# Nanobody replacements against a bacterial DUF5615 domain-containing protein

Target sequence: MRFIADVNIPQLLITRLIDLDHNVLDIKKHNLEISDIEIIKIAKKESRVILTRDKDYIILVQFPRYQVPIIAIRLINQTDTQYITSKVLEFIKNNKESIILNSLTVIRENAATSYQYPL

Starting nanobody: QVQLQESGGGLVQAGGSLRLSCAASGTTSNIGLMGWYRQAPGKERELVASILSSGGTDYADSVKGRFTISRDNAKNTVYLQMNSLKPEDTAVYYCAVARIEGGRDITLPRYWGQGTQVTVSS

Co-folded model of the target and the binder:
């Protein structure tokens, strides 16, 4: 899959996704102060899944203009990079690409839930 | 659950200004996103501006630099300051809000206002 990683995504997760032959646009490497809206515009243009810890993406997709594929990491422990990386990789491994590509996915400790966008 | 009341529309000459207001009432906790849409005759409804409770804003390209969205979180009210109005801005303007809920369906704005007419004469 093709991803765009928000500035707060652990480098370990980015590296592991690349090792699994995914394409990852790492916002940190571009040193841009870009807004959530601009990241959404890039994701639409380049057909990328957004990786983020920012809850504002969960809010934004309630307006159809902002509905792009998103994996929002909403774990209580936001500092344990090995834990975060394993939770995200487990989700990607165990779920169909077609579901991820048409959903807002929210990863929490107890569940990962994909909310599919309407056709 | 959420009721939206728009105000501030009307007739104005080109180059003039209007300020739209939309107050949310009812179940107003966790209103995370507020916005303004507009629909001109024979056109699709389009997003004009949006604002997050955290303060992030977005604008349609056609209104950037002329329109300013703001919100008062204590009053659950969103405003649209419209300056340098053009005849092309003539439309019905609709308020929209989205609440943060634990619900399953997050695909559309959950609540719409009834609309307020803005008419810009040349």

The site centers on a target helix carrying Asp56, Ile59, Leu60 and Gln62, followed by a loop carrying Phe63, Arg65 and Tyr66. The binder meets it with all three CDR loops and part of its framework. Numbering is sequential along each chain and follows no antibody scheme.

All structures and binding changes here are computed by a model, not measured. Each variant is compared with its parent, the best design so far.

## Glycine 35 to glutamine

Predicted affinity falls sharply. Binder Gly35, in CDR1, only grazes target Phe63, and with glutamine the model finds no reliable pose. There may be little room for a side chain beside the ring.

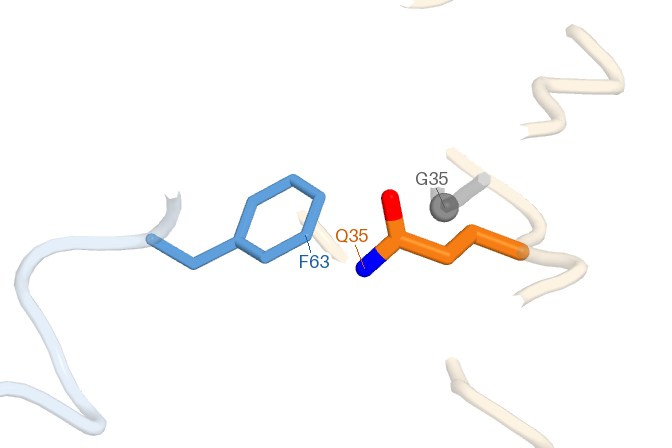
Glycine 35 (gray) to glutamine (orange), with target Phe63 (blue). Throughout, dashed lines are the polar contacts of just the one model drawn; the description keeps to bonds found in a majority of the models.

## Tyrosine 59 to glutamine

Predicted affinity is essentially unchanged, and the parent stays. Either side chain at this CDR2 position merely brushes target Arg65, so the tyrosine ring probably contributes little.

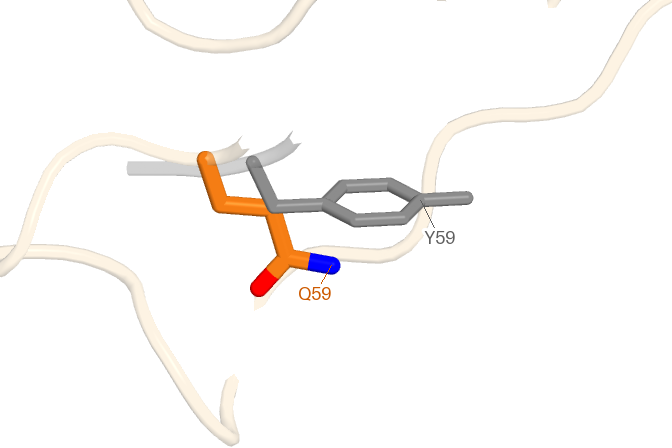
Tyrosine 59 to glutamine, with no target residue near enough to draw.

## Proline 109 to valine

Predicted affinity rises, and this variant becomes the parent. Binder Pro109, in CDR3, has no stable contact, whereas Val109 forms a backbone hydrogen bond to target Gln62. Valine has the backbone NH that proline lacks and allows more backbone freedom, either of which may help.

Nearby, binder Ile100 gains target Ile58, and binder Leu108 gains target Leu119. Binder Ile106 trades packing against target Leu104 and Tyr115 for a backbone hydrogen bond to that tyrosine.

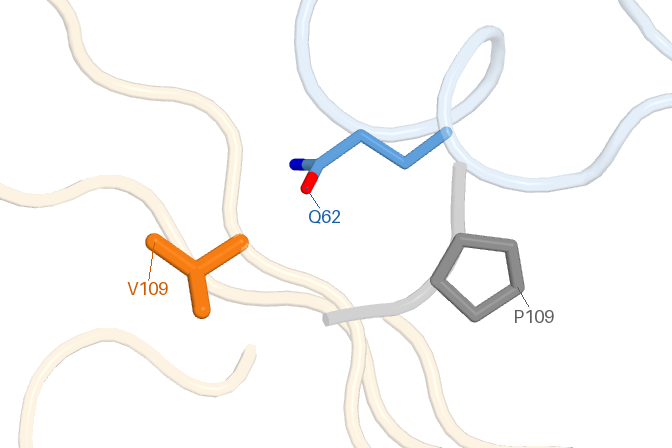
Proline 109 to valine near target Gln62, with the old binder laid onto the new pose.

## Glycine 35 to proline

By the model, this variant is less likely to bind. Proline rests against target Phe63, and binder Asn30 gains a hydrogen bond to target Lys55. However, binder Leu47 and Ser50 lose their packing on Phe63, and Leu47 also leaves target Tyr66. The new contacts appear to displace more useful ones.

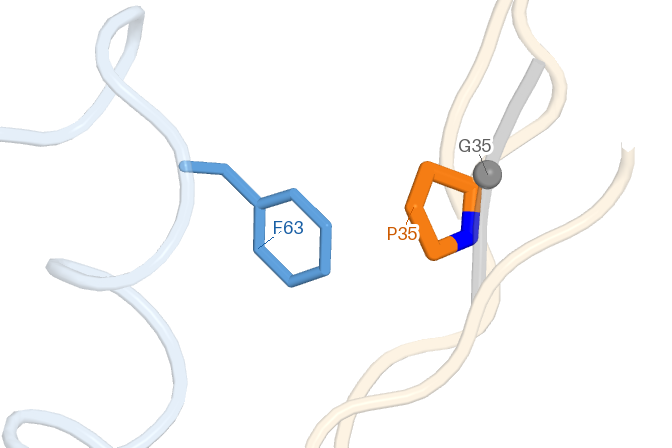
Glycine 35 to proline, beside target Phe63.

## Leucine 33 to phenylalanine

The replacement brings a large fall in predicted affinity. Binder Leu33, in CDR1, nestles among target Ile59, Leu60 and Phe63, while the variant cannot be placed with confidence. Phenylalanine is also hydrophobic, but its rigid ring is probably too bulky here.

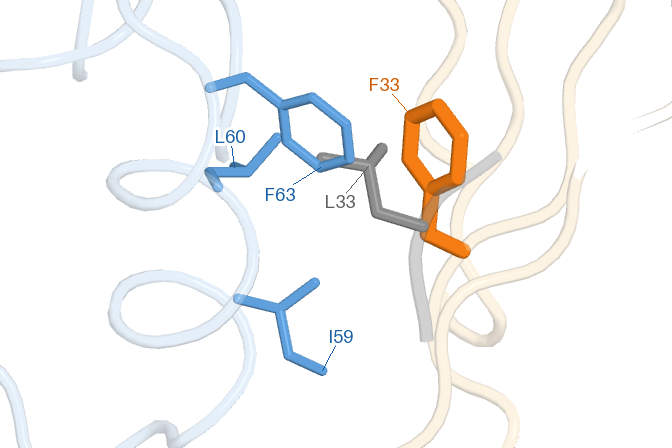
Leucine 33 to phenylalanine, with target Ile59, Leu60 and Phe63.

## Alanine 98 to arginine

Binding becomes much less likely, by the model. Binder Ala98, in CDR3, sits against target Gln62, and arginine yields no dependable pose. A long, charged side chain may not fit where a methyl group does.

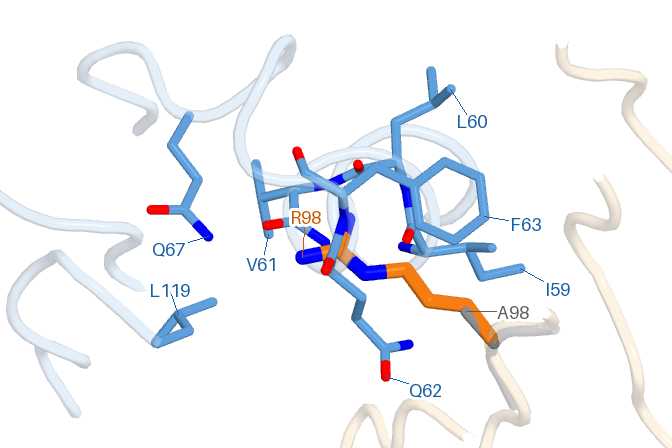
Alanine 98 to arginine, laid onto the parent's pose, with target residues including Ile59, Gln62 and Phe63.

## Aspartate 58 to glutamate

Predicted affinity drops steeply. In the parent, CDR2 Asp58 lies against target Ile37, hydrogen-bonds to target Tyr66 and forms salt bridges with target Lys41 and Arg65. Glutamate keeps the charge, yet no convincing complex emerges. Its extra methylene may carry the carboxylate out of position.

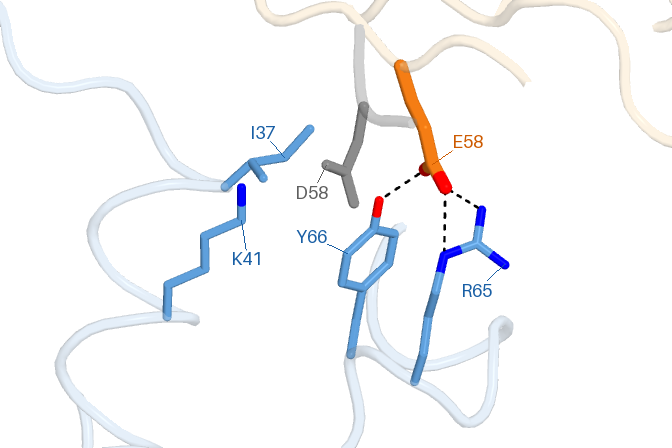
Aspartate 58 to glutamate, with target Ile37, Lys41, Arg65 and Tyr66.

## Isoleucine 106 to proline

The model makes this variant far less likely to bind. Binder Ile106, in CDR3, touches target Ile58 and Val106, and its backbone hydrogen-bonds to target Tyr115. With proline the pose is uncertain, perhaps because the ring removes the backbone NH and constrains the loop.

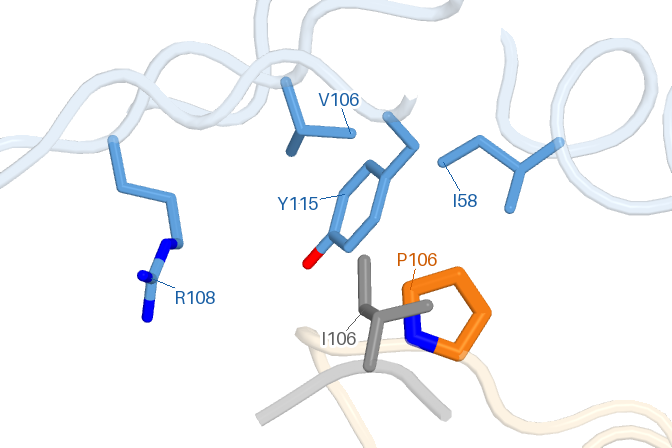
Isoleucine 106 to proline, with target Ile58, Val106, Arg108 and Tyr115.

## Leucine 33 to tyrosine

Predicted affinity falls a long way. Tyrosine keeps leucine's contact with target Phe63 but loses target Ile59 and Leu60. The pose shifts, and although binder Ser53 gains a hydrogen bond to target Asp56, framework Tyr37 and Leu47 come off Phe63. As with phenylalanine, an aromatic ring seems too large.

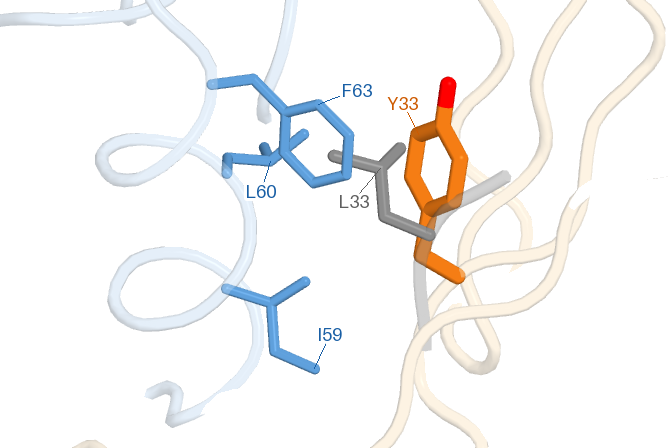
Leucine 33 to tyrosine, with target Ile59, Leu60 and Phe63.

## Leucine 108 to valine

Predicted affinity falls. Binder Leu108, in CDR3, reaches target Gln62, Tyr115 and Leu119, while the shorter valine meets target Ile59 and Gln62. The binder shifts, separating its Tyr37 and Leu47 from target Phe63. Leucine's reach may help hold the overall orientation.

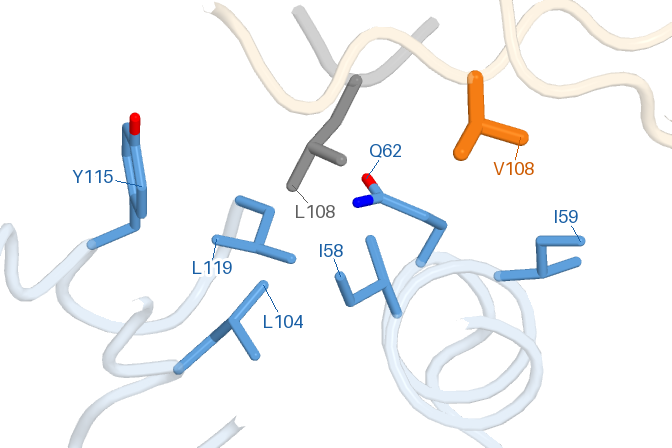
Leucine 108 to valine, with target residues including Ile59, Gln62, Tyr115 and Leu119.

## Alanine 98 to threonine

This variant is much less likely to bind, by the model. Alanine's contact with target Gln62 gives way to an unresolved pose. Since a modest, neutral side chain fares poorly just as arginine does, limited space is a likelier cause than charge.

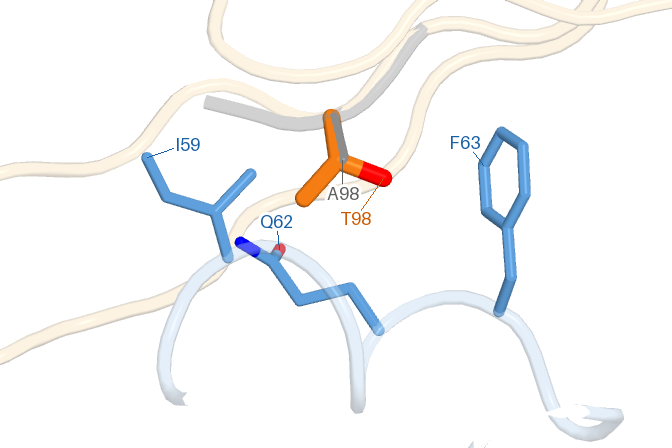
Alanine 98 to threonine, laid onto the parent's pose, with target Ile59, Gln62 and Phe63.

## Glycine 35 to arginine

A steep fall in predicted affinity follows. Glycine lies at the edge of target Phe63, and arginine leaves the model without a trustworthy complex. Crowding is again plausible, possibly compounded by burying a charge.

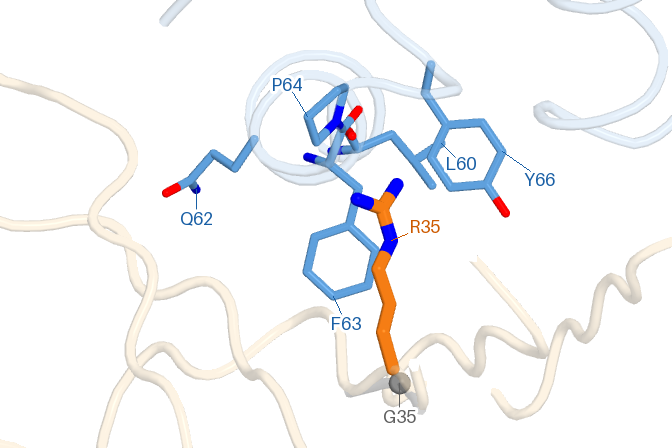
Glycine 35 to arginine, laid onto the parent's pose, with target residues including Leu60, Phe63 and Tyr66.

## Isoleucine 100 to valine

Predicted affinity holds about level, so the parent is retained. Binder Ile100, in CDR3, contacts target Ile58 and Ile59, and valine keeps only Ile59. The lost contact appears dispensable.

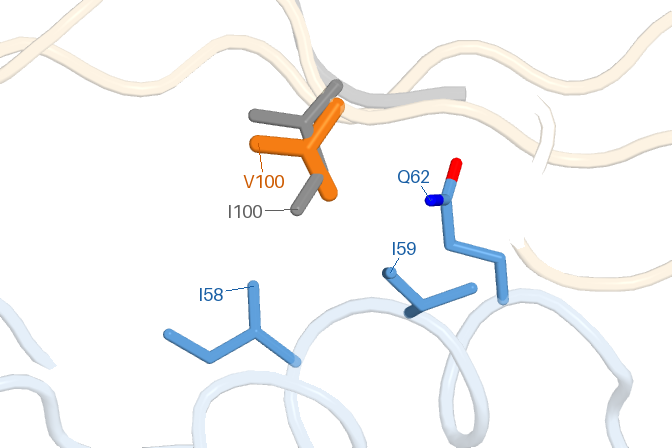
Isoleucine 100 to valine, with target Ile58, Ile59 and Gln62.

## Leucine 52 to valine

By the model, binding is far less likely. In CDR2, valine keeps leucine's contact with target Leu60 and adds target Ile37, so local contacts do not explain the result. The cost may lie elsewhere: binder Leu47 loses target Phe63 and Tyr66, and binder Ser50 loses Phe63.

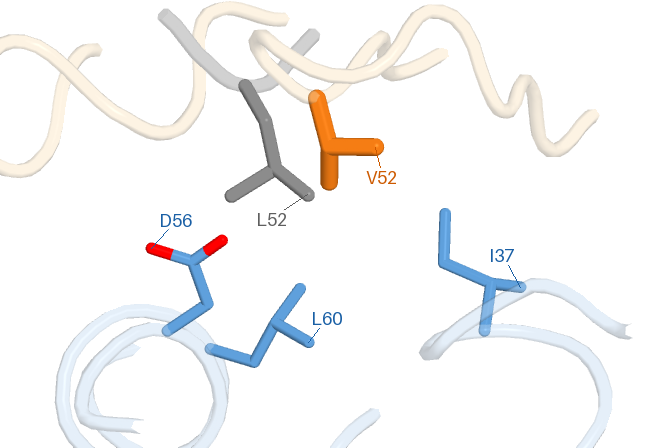
Leucine 52 to valine, with target Ile37, Asp56 and Leu60.

## Arginine 99 to glycine

This variant is more likely to bind, by the model, and becomes the parent, carrying Val109 with it. Binder Arg99, in CDR3, makes a backbone hydrogen bond to target Gln62, whereas glycine has no lasting contact.

The benefit probably comes from a more flexible loop settling differently. Binder Glu101 gains a salt bridge with target Lys55 and packing against target Ile59, while binder Ala98 reaches target Phe63. In exchange, binder Ile100 leaves target Ile58 and Ile59, and binder Ile106 loses its hydrogen bond to target Tyr115.

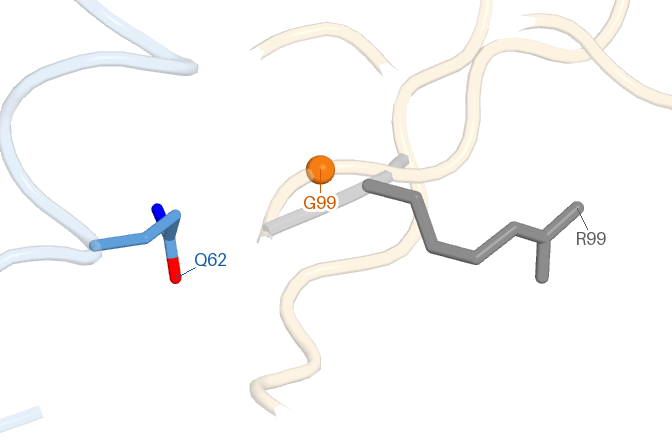
Arginine 99 to glycine, with target Gln62.

## Glycine 35 to aspartate

Predicted affinity falls heavily. Like glycine, aspartate scarcely meets target Phe63, but the pose moves. Binder Arg110 comes onto that ring as binder Leu47 and Ser50 leave it, and Leu47 also loses target Tyr66. Even a short acidic side chain seems to disturb this largely hydrophobic patch.

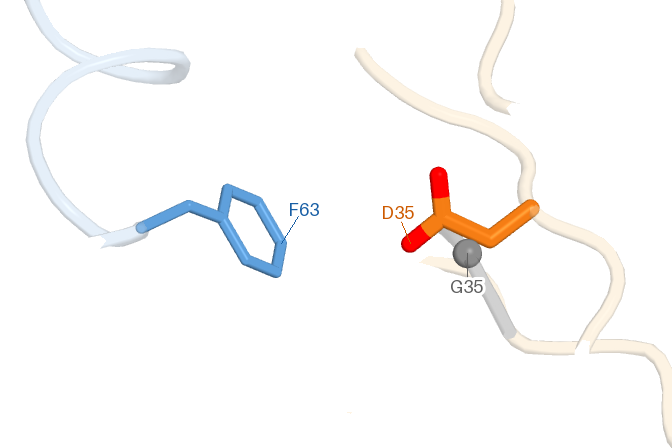
Glycine 35 to aspartate, beside target Phe63.

## The resulting design

The best design combines proline 109 to valine with arginine 99 to glycine, and its predicted affinity is far above that of the start.

Final nanobody: QVQLQESGGGLVQAGGSLRLSCAASGTTSNIGLMGWYRQAPGKERELVASILSSGGTDYADSVKGRFTISRDNAKNTVYLQMNSLKPEDTAVYYCAVAGIEGGRDITLVRYWGQGTQVTVSS

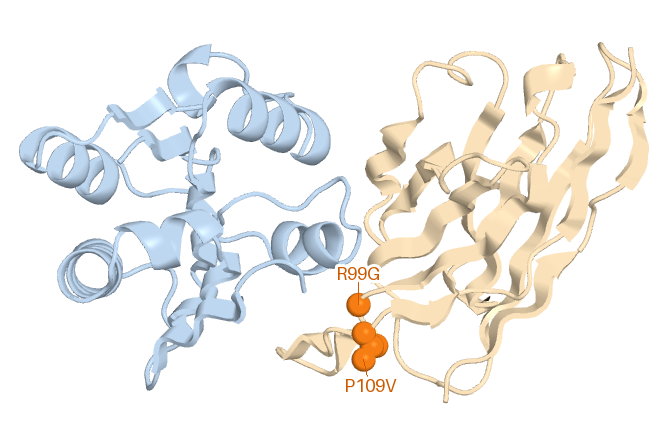
The final complex, with the target pale blue, the binder pale orange and the changed side chains as orange spheres.

## What this target wants from a binder

The predictions favor a close, mostly hydrophobic fit around target Phe63, supplied by binder Leu33, Tyr37, Leu47, Ser50, Ala96 and Ala98. They prefer glycine at binder position 35, alanine at 98 and leucine over an aromatic ring at 33. Every variant that keeps a pose while losing predicted affinity separates binder Leu47 from target Phe63 and Tyr66.

In CDR2, the model favors the short acid Asp58, which joins Ser50 in hydrogen-bonding to target Tyr66. It also prefers leucine to valine at binder position 52, against target Leu60, and at 108, against target Gln62 and Tyr115.

In CDR3, the predictions favor glycine at 99 and valine at 109, with Glu101 paired to target Lys55 and hydrophobic Ile106 against the target helix. Binder positions 59 and 100 tolerate the replacements tried. The changes to avoid, by the model, are proline at binder positions 106 and 109, a longer acid at 58, shortening to valine at 52 or 108, and added bulk at 33, 35 or 98.